The starting design is a 125-residue nanobody (VHH) modeled against a SagB/ThcOx family dehydrogenase from Bacteroidales. All structures and binding effects described here are inferred by computation, not measured.

Target sequence: MIKKYRKSLMIMATLFSTLAGNAQPTALPAPEKTGGATIMEALWNRKACREFSDRSLTEQQLSNLLWAATGVNRPDEGKRTNATAVNMQEVSVYAVLPSGVCLYDHATHSLRKVANGDHRQLVAAGQDFVNDAPVSLVIVVDMGKFGDRQEMMRPMGAADAGIVAQNISLFCAATGLATVIRGTMDRKALQKLLGLKEGQEPLLNCPVGYARQH

Starting design: QVQLQESGGGLVQAGGSLRLSCAASGHTLKDNPMGWFRQAPGKEREFVGAIWWNGGITSYADSVKDRFTISRDNAKNTVYLEMNNLKPEDTAVYYCAAAPENRVSVRGEEYVAYWGQGTQVTVSS

Modelled complex:
Amino acid sequence: MIKKYRKSLMIMATLFSTLAGNAQPTALPAPEKTGGATIMEALWNRKACREFSDRSLTEQQLSNLLWAATGVNRPDEGKRTNATAVNMQEVSVYAVLPSGVCLYDHATHSLRKVANGDHRQLVAAGQDFVNDAPVSLVIVVDMGKFGDRQEMMRPMGAADAGIVAQNISLFCAATGLATVIRGTMDRKALQKLLGLKEGQEPLLNCPVGYARQH
Amino acid sequence: QVQLQESGGGLVQAGGSLRLSCAASGHTLKDNPMGWFRQAPGKEREFVGAIWWNGGITSYADSVKDRFTISRDNAKNTVYLEMNNLKPEDTAVYYCAAAPENRVSVRGEEYVAYWGQGTQVTVSS
């Protein structure tokens, strides 16, 4: 039995290596759906932060953050925490970490590897404080999902990115994290790094971490 | 092809500390998620902790949180488990595990591609 299973596993592993130029999903821990400040407290406290400590996020914090940004909260309908124009669901979030980049898969609440190495400088685009954040969330809109209406719907795609960014900002304010919503980034380099197709545009980013104490 | 070899196990009194090492050979595992599992006598193997492929994020079982620390030294192709404030219930065979490099973490046995041979840790009262 073990020999048969190992032989079958090697065949499957070879097939997956040949077929999977793509990363496989790795499940995140389930998001914690309780705790945090009230919505009114979060609104009172929400602000831009451009000074981060060197503290890292835990795996659970990253899971909660990604879910709050754009996770599925109505699984029977496949609908997400963020509204989108005509429920197009054209927004994706990439996490840029100190030594790697991954894509959040909202449907399975999982991560897929995109790149190894430290690429935070592409998000910072010369604003060095971004390099201090333990994670930067890059918000990508697939304008191609609007088809022939792409140019007419572009303002709505941009608004949809803003909705995700505000979810991130409010989540941070409610949970003791800090962020700022930015438009500045090396878009061309990020499009190449993330393997984005024509019509898939990085529009906003949010470095997230702990505020530096004074 | 990939071989994982644990070391550093042994007998320790409750409240003591041990450091386990897991040396990898056959491939450089710097881009692989790594983790530790353990199996006590008569029990199923259970997750202890993991370090992500990029080394920046760790996770731990609730039973060992704040007492155990995972780290990696890519120059030595080695993963460590620092175990502090050990308790008799930590007595187990500890296994090093690696997931394929196309995964982010190794939280469960279903992600494990390579297992070590195991090292015994015994915590006496």
């Amino acid at each position: 039995m073990i020999k048969k299973y190992r032989k079958s596993l090697m065949i499957m592993a070879t097939l997956f290596s040949t077929l999977a130029g793509n990363a496989q999903p790795t499940a995140l821990p389930a998001p914690e759906k309780t705790g945090g400040a009230t919505i009114m407290e979060a609104l009172w406290n929400r602000k831009a932060c451009r000074e981060f400590s060197d503290r890292s996020l835990t795996e659970q914090q990253l899971s909660n953050l990604l879910w709050a940004a754009t996770g599925v909260n109505r699984p029977d309908e496949g609908k997400r925490t963020n509204a989108t124009a005509v429920n197009m669901q054209e927004v994706s979030v990439y996490a840029v970490l100190p030594s790697g980049v991954c894509l959040y898969d909202h449907a399975t609440h999982s991560l897929r590897k995109v790149a190894n190495g430290d690429h935070r400088q592409l998000v910072a685009a010369g604003q060095d404080f971004v390099n201090d954040a333990p994670v930067s969330l890059v918000i990508v809109v697939d304008m191609g999902k609007f088809g022939d209406r792409q140019e007419m719907m572009r303002p709505m795609g941009a608004a949809d990115a803003g909705i995700v960014a505000q979810n991130i900002s409010l989540f941070c304010a409610a949970t003791g994290l800090a962020t700022v919503i930015r438009g500045t980034m090396d878009r061309k380099a990020l499009q190449k790094l993330l393997g984005l197709k024509e019509g898939q545009e990085p529009l906003l980013n949010c470095p997230v971490g702990y505020a530096r104490q004074h | 092809q990939v071989q994982l070899q644990e070391s550093g196990g042994g007998l320790v009194q409750a409240g003591g500390s041990l450091r386990l090492s897991c040396a990898a050979s056959g491939h450089t595992l710097k881009d692989n998620p790594m983790g530790w599992f353990r199996q006590a006598p008569g029990k199923e193997r259970e997750f202890v902790g993991a370090i992500w492929w990029n080394g920046g994020i760790t996770s731990y079982a609730d039973s060992v949180k704040d007492r155990f620390t995972i780290s990696r030294d890519n120059a030595k192709n080695t993963v460590y488990l620092e175990m502090n404030n050990l308790k008799p219930e930590d007595t187990a065979v500890y296994y090093c595990a690696a997931a394929p490099e196309n995964r982010v973490s190794v939280r469960g046995e279903e992600y494990v591609a390579y297992w070590g041979q195991g090292t015994q840790v015994t915590v006496s009262s």

Numbering runs sequentially along each chain and follows no antibody scheme. The binder sits mainly on two of its loops. In CDR2, W52 lies against a cluster of target leucines and hydrogen-bonds to target E59, while W53 covers target G100, C102 and K113. CDR3 follows target Q24 to P29, making hydrogen bonds along that loop, and its R107 forms a salt bridge with target E59. From CDR1, D31 reaches target K113 and N116.

## Round 1: L29→F

L29→F is worth a look, because it is predicted to impair binding. Neither side chain holds a steady target contact from this CDR1 position, so any effect is probably indirect. Binder W52 loses target L28 while W53 gains target S99, which does not clearly explain the result. The starting design remains the working design.

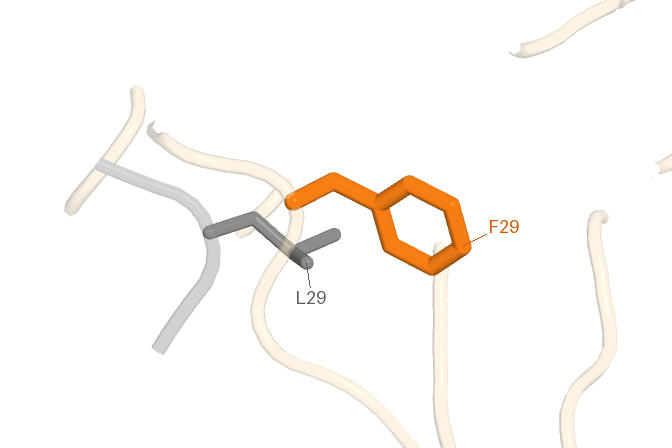
L29→F has no target residue near enough to draw; close-ups show old side chains in gray, new ones in orange and target residues in blue. Dashes in these pictures mark polar contacts in a single prediction; the text counts only contacts that most of the models share.

## Round 2: G56→E and V104→N

Carrying G56→E and V104→N, the binder is expected to attach far less firmly, and it finds no reliable pose. Binder V104 normally rests against target T26, L111 and K113, while G56 in CDR2 only grazes the target. A polar amide may suit valine's partly hydrophobic seat poorly, though the new glutamate could also contribute.

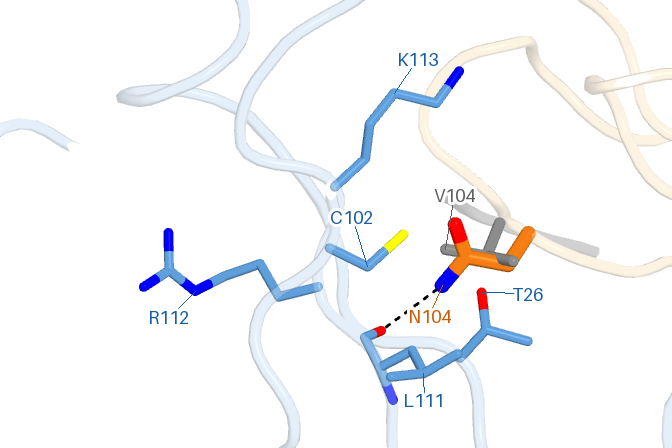
V104→N is shown with target T26, L111 and K113.

## Round 3: Y111→F

When Y111→F is modeled, the complex is strongly destabilized. This CDR3 tyrosine lies against target T26 and hydrogen-bonds to the backbone of target A27, and phenylalanine sustains neither contact. Only a hydroxyl has been removed, which suggests that its hydrogen bond holds the ring in place.

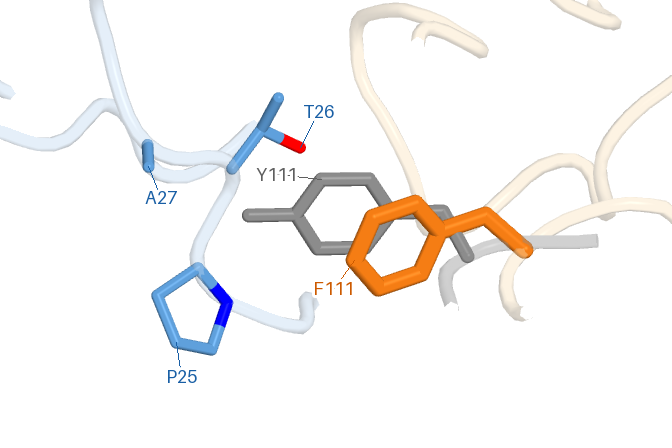
Y111→F is shown beside target P25, T26 and A27.

## Round 4: N102→D

N102→D deserves a look, because it is predicted to improve binding. This CDR3 residue trades its packing and backbone hydrogen bond with target Q24 for contact with target A23. Binder R107 gains a hydrogen bond to target A27, and W53 gains one to target S99 as N54 loses its own. The benefit may come from this wider resettling of the loops. D102 enters the working design.

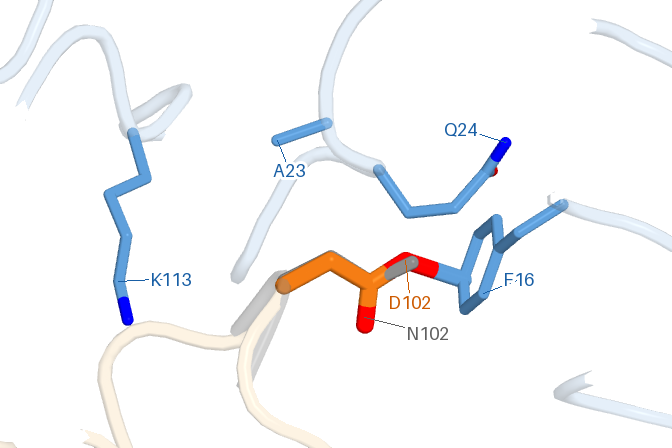
N102→D is shown with target A23, Q24 and K113.

## Round 5: I57→S and S105→I

With I57→S and S105→I, the binder is predicted to hold on far less firmly, and its placement becomes uncertain. Binder I57 normally leans on target E59, and S105 only skims target T26 and E59. Lost packing in CDR2 or added bulk in CDR3 could be responsible.

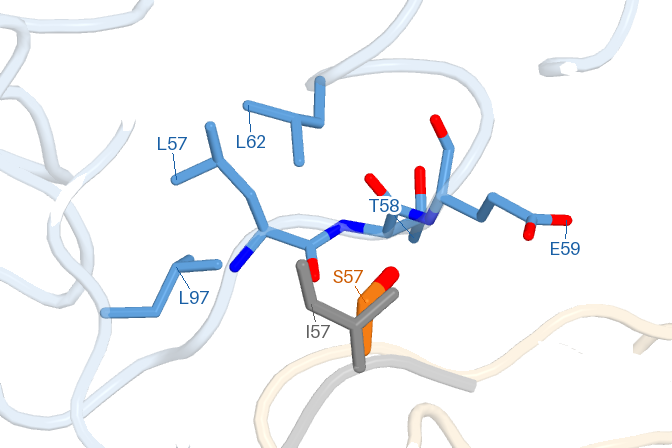
I57→S is overlaid on the earlier pose, near target L57, E59 and L62.

## Round 6: I57→Q and D102→Y

Modeling I57→Q with D102→Y gives a much less stable complex. The glutamine exchanges packing against target E59 for a hydrogen bond to the backbone of target L57, and the tyrosine meets target Q24 instead of A23. Binder R107 also loses packing against target L28 and E59. The new contacts apparently fail to compensate.

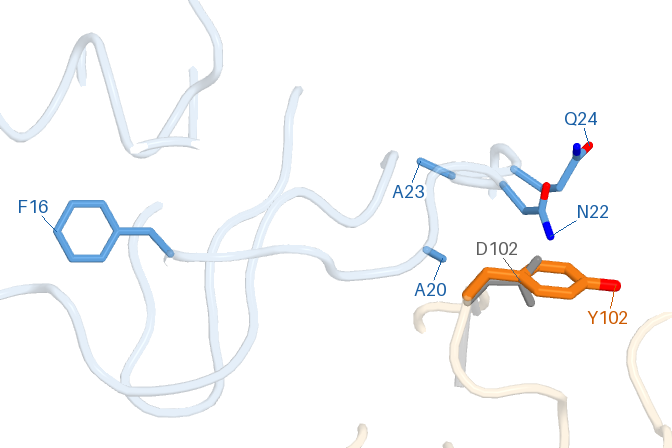
D102→Y is shown near target F16, A23 and Q24.

## Round 7: W53→H and I57→L

The pair W53→H and I57→L merits attention, because it greatly impairs predicted binding. Histidine keeps target S99 and K113 but lets go of G100, C102 and N116. The new leucine leaves target E59 for target L57, T58, L62 and L97, and binder R107 again loses packing. The smaller, more polar ring may cover its patch too poorly, but the two effects cannot be separated.

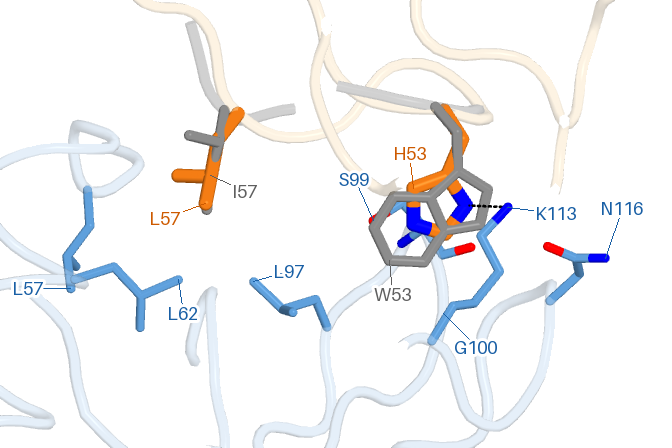
W53→H and I57→L are shown with target L62, L97, S99 and K113.

## Round 8: V104→L

Carrying V104→L, the binder is expected to attach less firmly. Leucine keeps valine's contacts with target T26 and L111 and adds target C102, R112 and K113, while binder R107 loses target L28. Touching more of the target does not ensure a better fit, and the longer side chain may crowd a space that valine already fills.

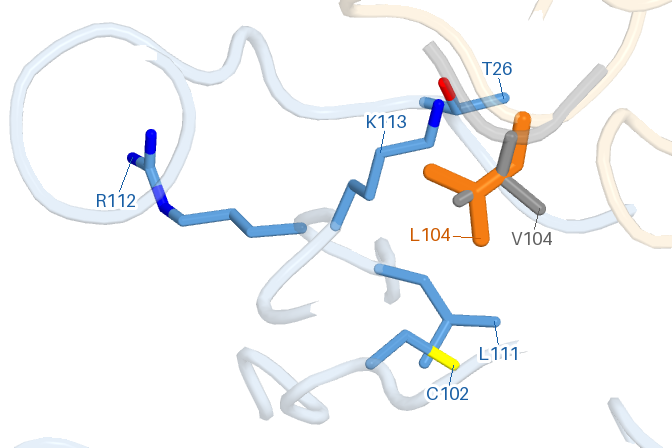
V104→L is shown among target T26, C102, L111, R112 and K113.

## Round 9: S105→G and R107→Y

When S105→G and R107→Y are modeled, the complex is severely destabilized and has no dependable pose. Tyrosine cannot reproduce the salt bridge from binder R107 to target E59, and glycine may loosen CDR3. Either could account for the loss.

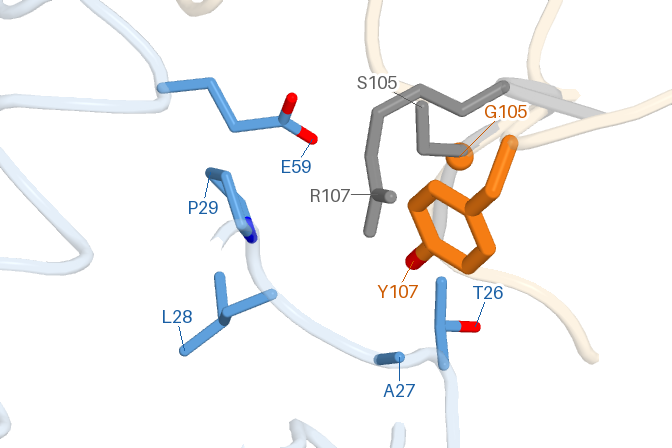
S105→G and R107→Y are overlaid on the earlier pose, near target T26, A27 and E59.

## Round 10: W53→F and R103→K

W53→F with R103→K is worth examining, because it improves predicted binding. Phenylalanine gives up tryptophan's hydrogen bonds yet still covers target S99, G100, C102 and K113, suggesting that the ring's packing matters more. In CDR3, lysine bonds to the target backbone at Q24, where arginine used P25. Binder W52 and R107 shed some packing, so the contacts do not readily explain the gain. Both replacements join the working design, with neither credited alone.

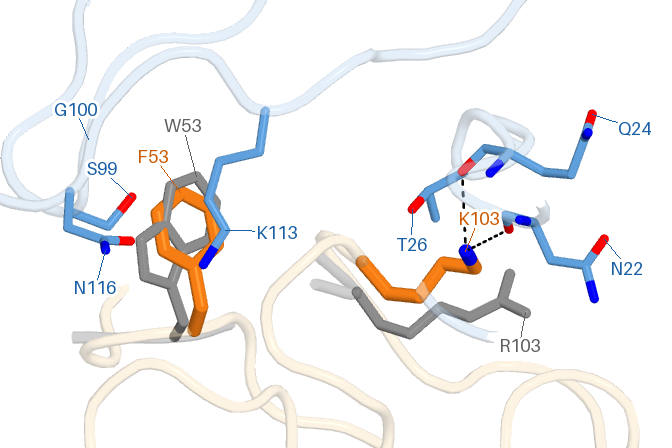
W53→F and R103→K are shown with target Q24, S99, G100 and K113.

## Round 11: S105→T and R107→N

With S105→T and R107→N, the binder is predicted to attach much more weakly, and no trustworthy pose emerges. Asparagine is short and neutral, so it cannot form arginine's salt bridge with target E59. That looks a likelier cause than an extra methyl group at the interface's edge, although the pair does not isolate it.

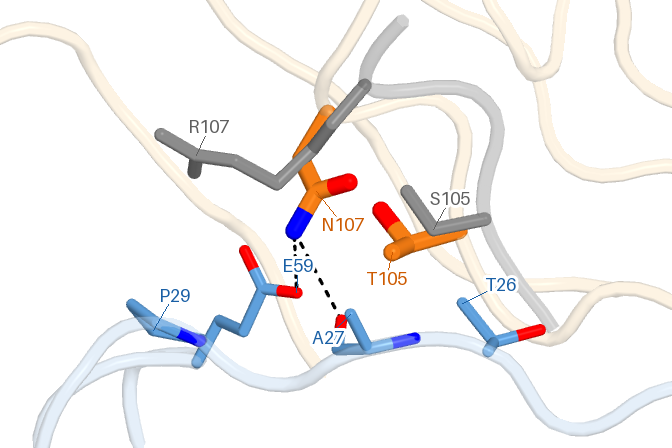
S105→T and R107→N are shown near target T26, A27, P29 and E59.

## Round 12: F53→I and V104→F

Modeled together, F53→I and V104→F greatly destabilize the complex and leave its arrangement unresolved. One removes the flat ring lying over target G100 and C102. The other puts a large ring by target T26 and L111, where even leucine is unfavorable. Both may be mismatches of shape.

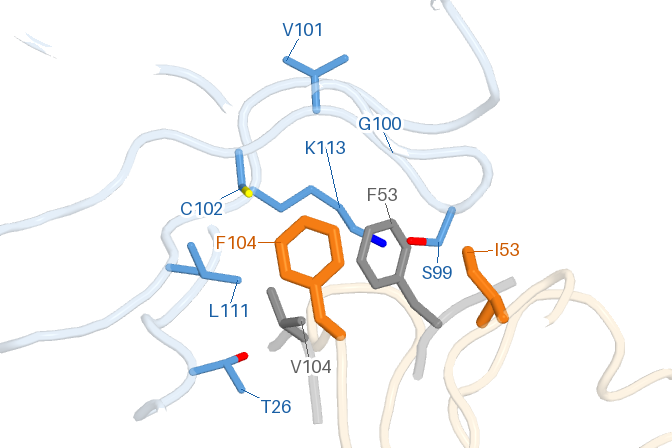
F53→I and V104→F are shown with target T26, G100, C102 and L111.

## Round 13: F53→G and K103→R

F53→G with K103→R deserves attention, because it sharply impairs predicted binding. Glycine merely brushes target S99, and the binder shifts, with D31 losing target K113 and N116 and N54 moving from target S99 to P98. Arginine recovers its earlier contacts with target Q24 and P25, so the missing ring is the more plausible cause.

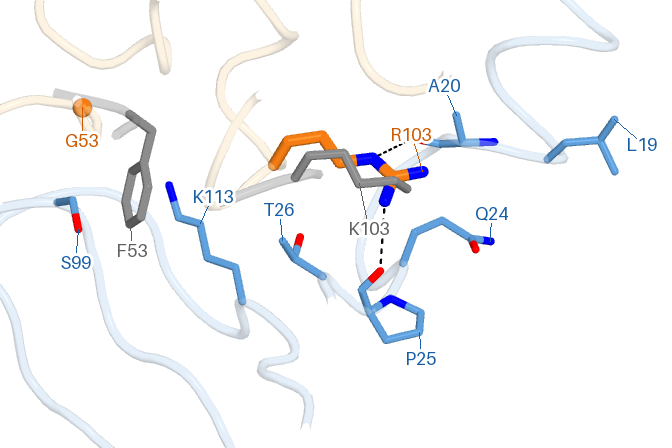
F53→G and K103→R are shown with target Q24, P25, S99 and K113.

## Round 14: S59→R and D102→N

Carrying S59→R and D102→N, the binder is expected to grip far less firmly. In CDR2, arginine turns serine's hydrogen bond with target E59 into a salt bridge, while the asparagine returns from target A23 to Q24. Undoing round 4 probably costs something, and a second arginine may compete with binder R107 for the same glutamate.

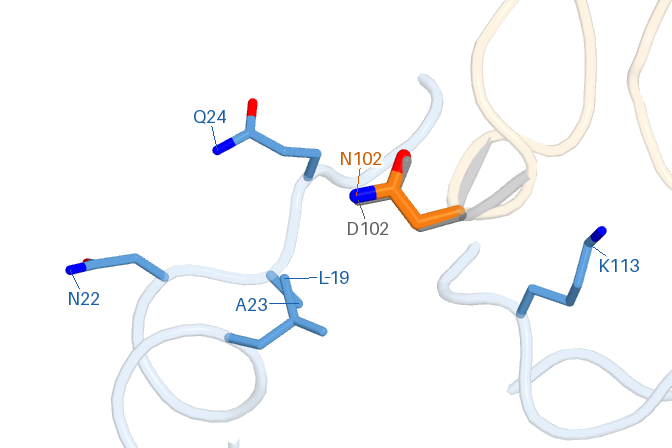
D102→N is shown near target A23, Q24 and K113.

## Round 15: F53→M and S59→R

When F53→M and S59→R are modeled, the complex is much less stable, and the binder cannot be placed reliably. Flexible methionine may be a poor substitute for a ring over target G100 and C102. However, S59→R also appears in the previous loss and may share the blame.

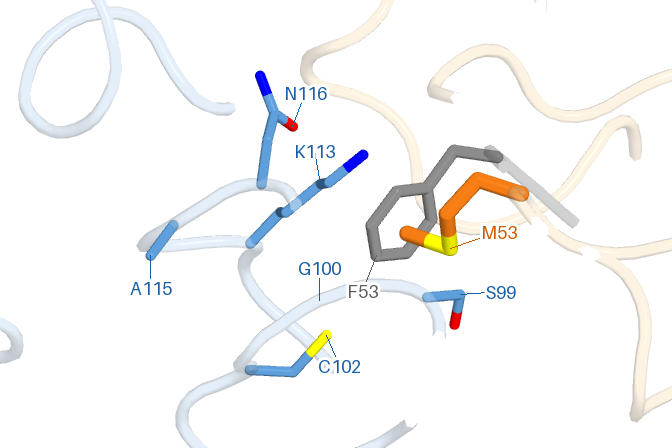
F53→M is shown with target S99, G100, C102 and K113.

## Round 16: N54→Q and K103→D

The pair N54→Q and K103→D is worth a look, because it is predicted to weaken binding greatly. In CDR2, glutamine still touches target S99 but loses the hydrogen bond to its backbone. Aspartate drops lysine's bond to the backbone of target Q24 and scarcely reaches the target. Both bonds probably depend on side-chain reach, and aspartate's carboxylate offers no donor.

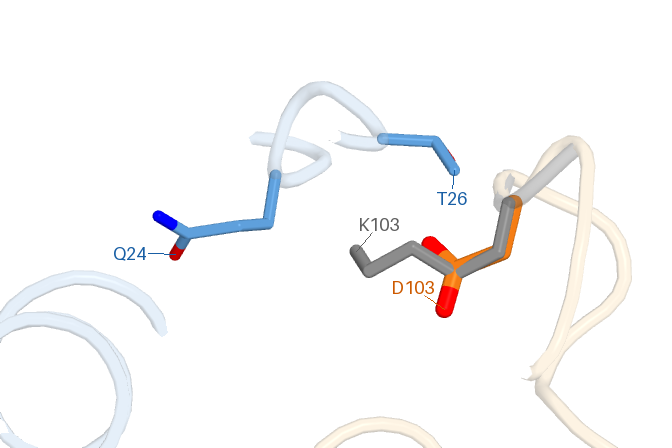
K103→D is shown near target Q24 and T26, with the old binder overlaid on the new pose.

## Round 17: F53→Y and G55→L

With F53→Y and G55→L, the binder is predicted to attach far less firmly, without a well-defined pose. The added hydroxyl may not fit the patch around target G100. Alternatively, binder G55, which only grazes target S99, may allow a CDR2 turn that leucine would strain.

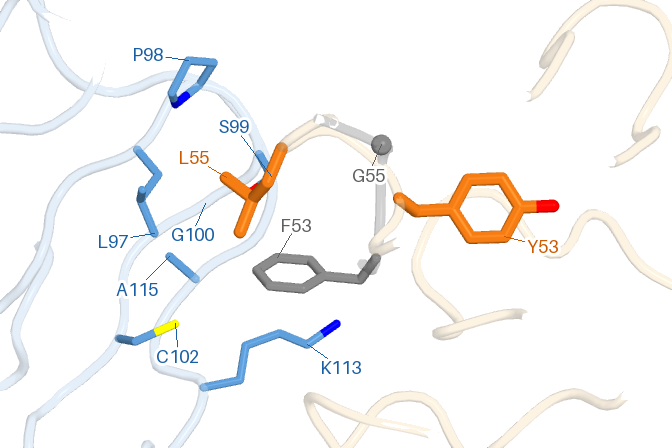
F53→Y and G55→L are overlaid on the earlier pose, near target P98, S99, G100 and C102.

## Round 18: S105→T and V106→I

When S105→T and V106→I are modeled, the complex is stabilized. Threonine settles against target T26, which serine hardly reaches. Binder position 106 has no steady target contact before or after, and binder S59 loses its hydrogen bond to target E59. The new packing may explain the gain, though isoleucine could also help shape CDR3. Both replacements enter the working design.

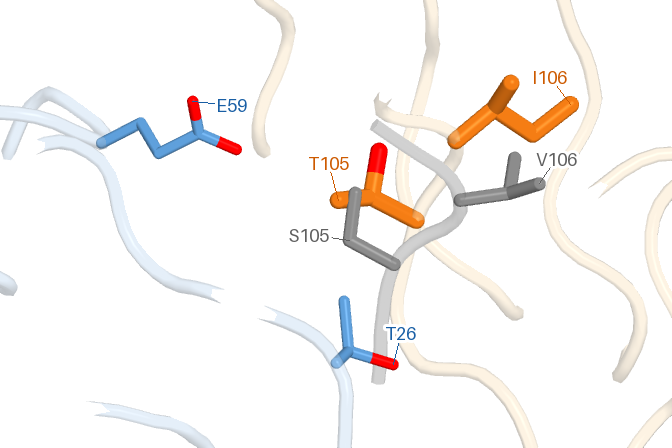
S105→T and V106→I are shown with target T26 and E59.

## What the predictions favor

The best design overall carries W53→F, N102→D, R103→K, S105→T and V106→I. It is predicted to bind far better than the start, and its interface is modeled with confidence.

Final design: QVQLQESGGGLVQAGGSLRLSCAASGHTLKDNPMGWFRQAPGKEREFVGAIWFNGGITSYADSVKDRFTISRDNAKNTVYLEMNNLKPEDTAVYYCAAAPEDKVTIRGEEYVAYWGQGTQVTVSS

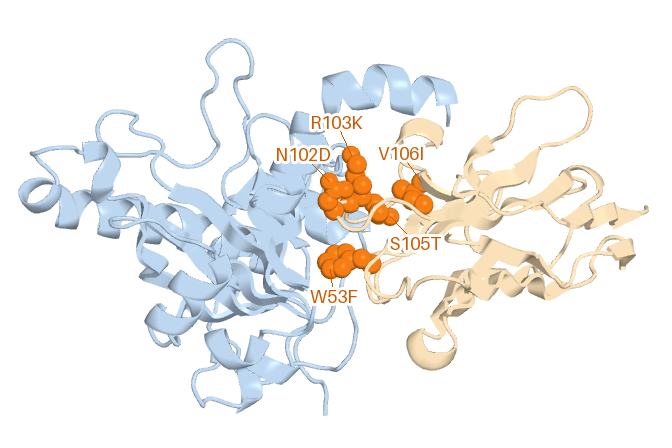
The final complex is shown with the target in pale blue, the binder in pale orange and side chains that differ from the start as orange spheres.

In the binder's CDR2, the predictions favor a nonpolar aromatic ring at position 53, covering target S99, G100, C102 and K113. Beside it, N54 bonds to the backbone of target S99, and I57 rests on target E59. Binder W52, D31 and E101 also hold the target in both the starting and final designs, but their replacements are untested.

In CDR3, they favor aspartate at 102, a long hydrogen-bond donor at 103, compact valine at 104 and the threonine and isoleucine pair at 105 and 106. Binder R107 supplies the positive charge for target E59, and Y111 supplies a hydroxyl for the backbone of target A27. Much of this interface amounts to pairing with the backbone of the target's Q24 to A27 stretch.

The clearest changes to avoid in the binder, each tested alone, are removing the Y111 hydroxyl, lengthening V104 and enlarging L29 to phenylalanine. With less certainty, because the evidence comes from paired replacements, the predictions also disfavor losing the ring at 53 or the charge at 107, replacing I57, placing an acid at 103 and adding an arginine at 59.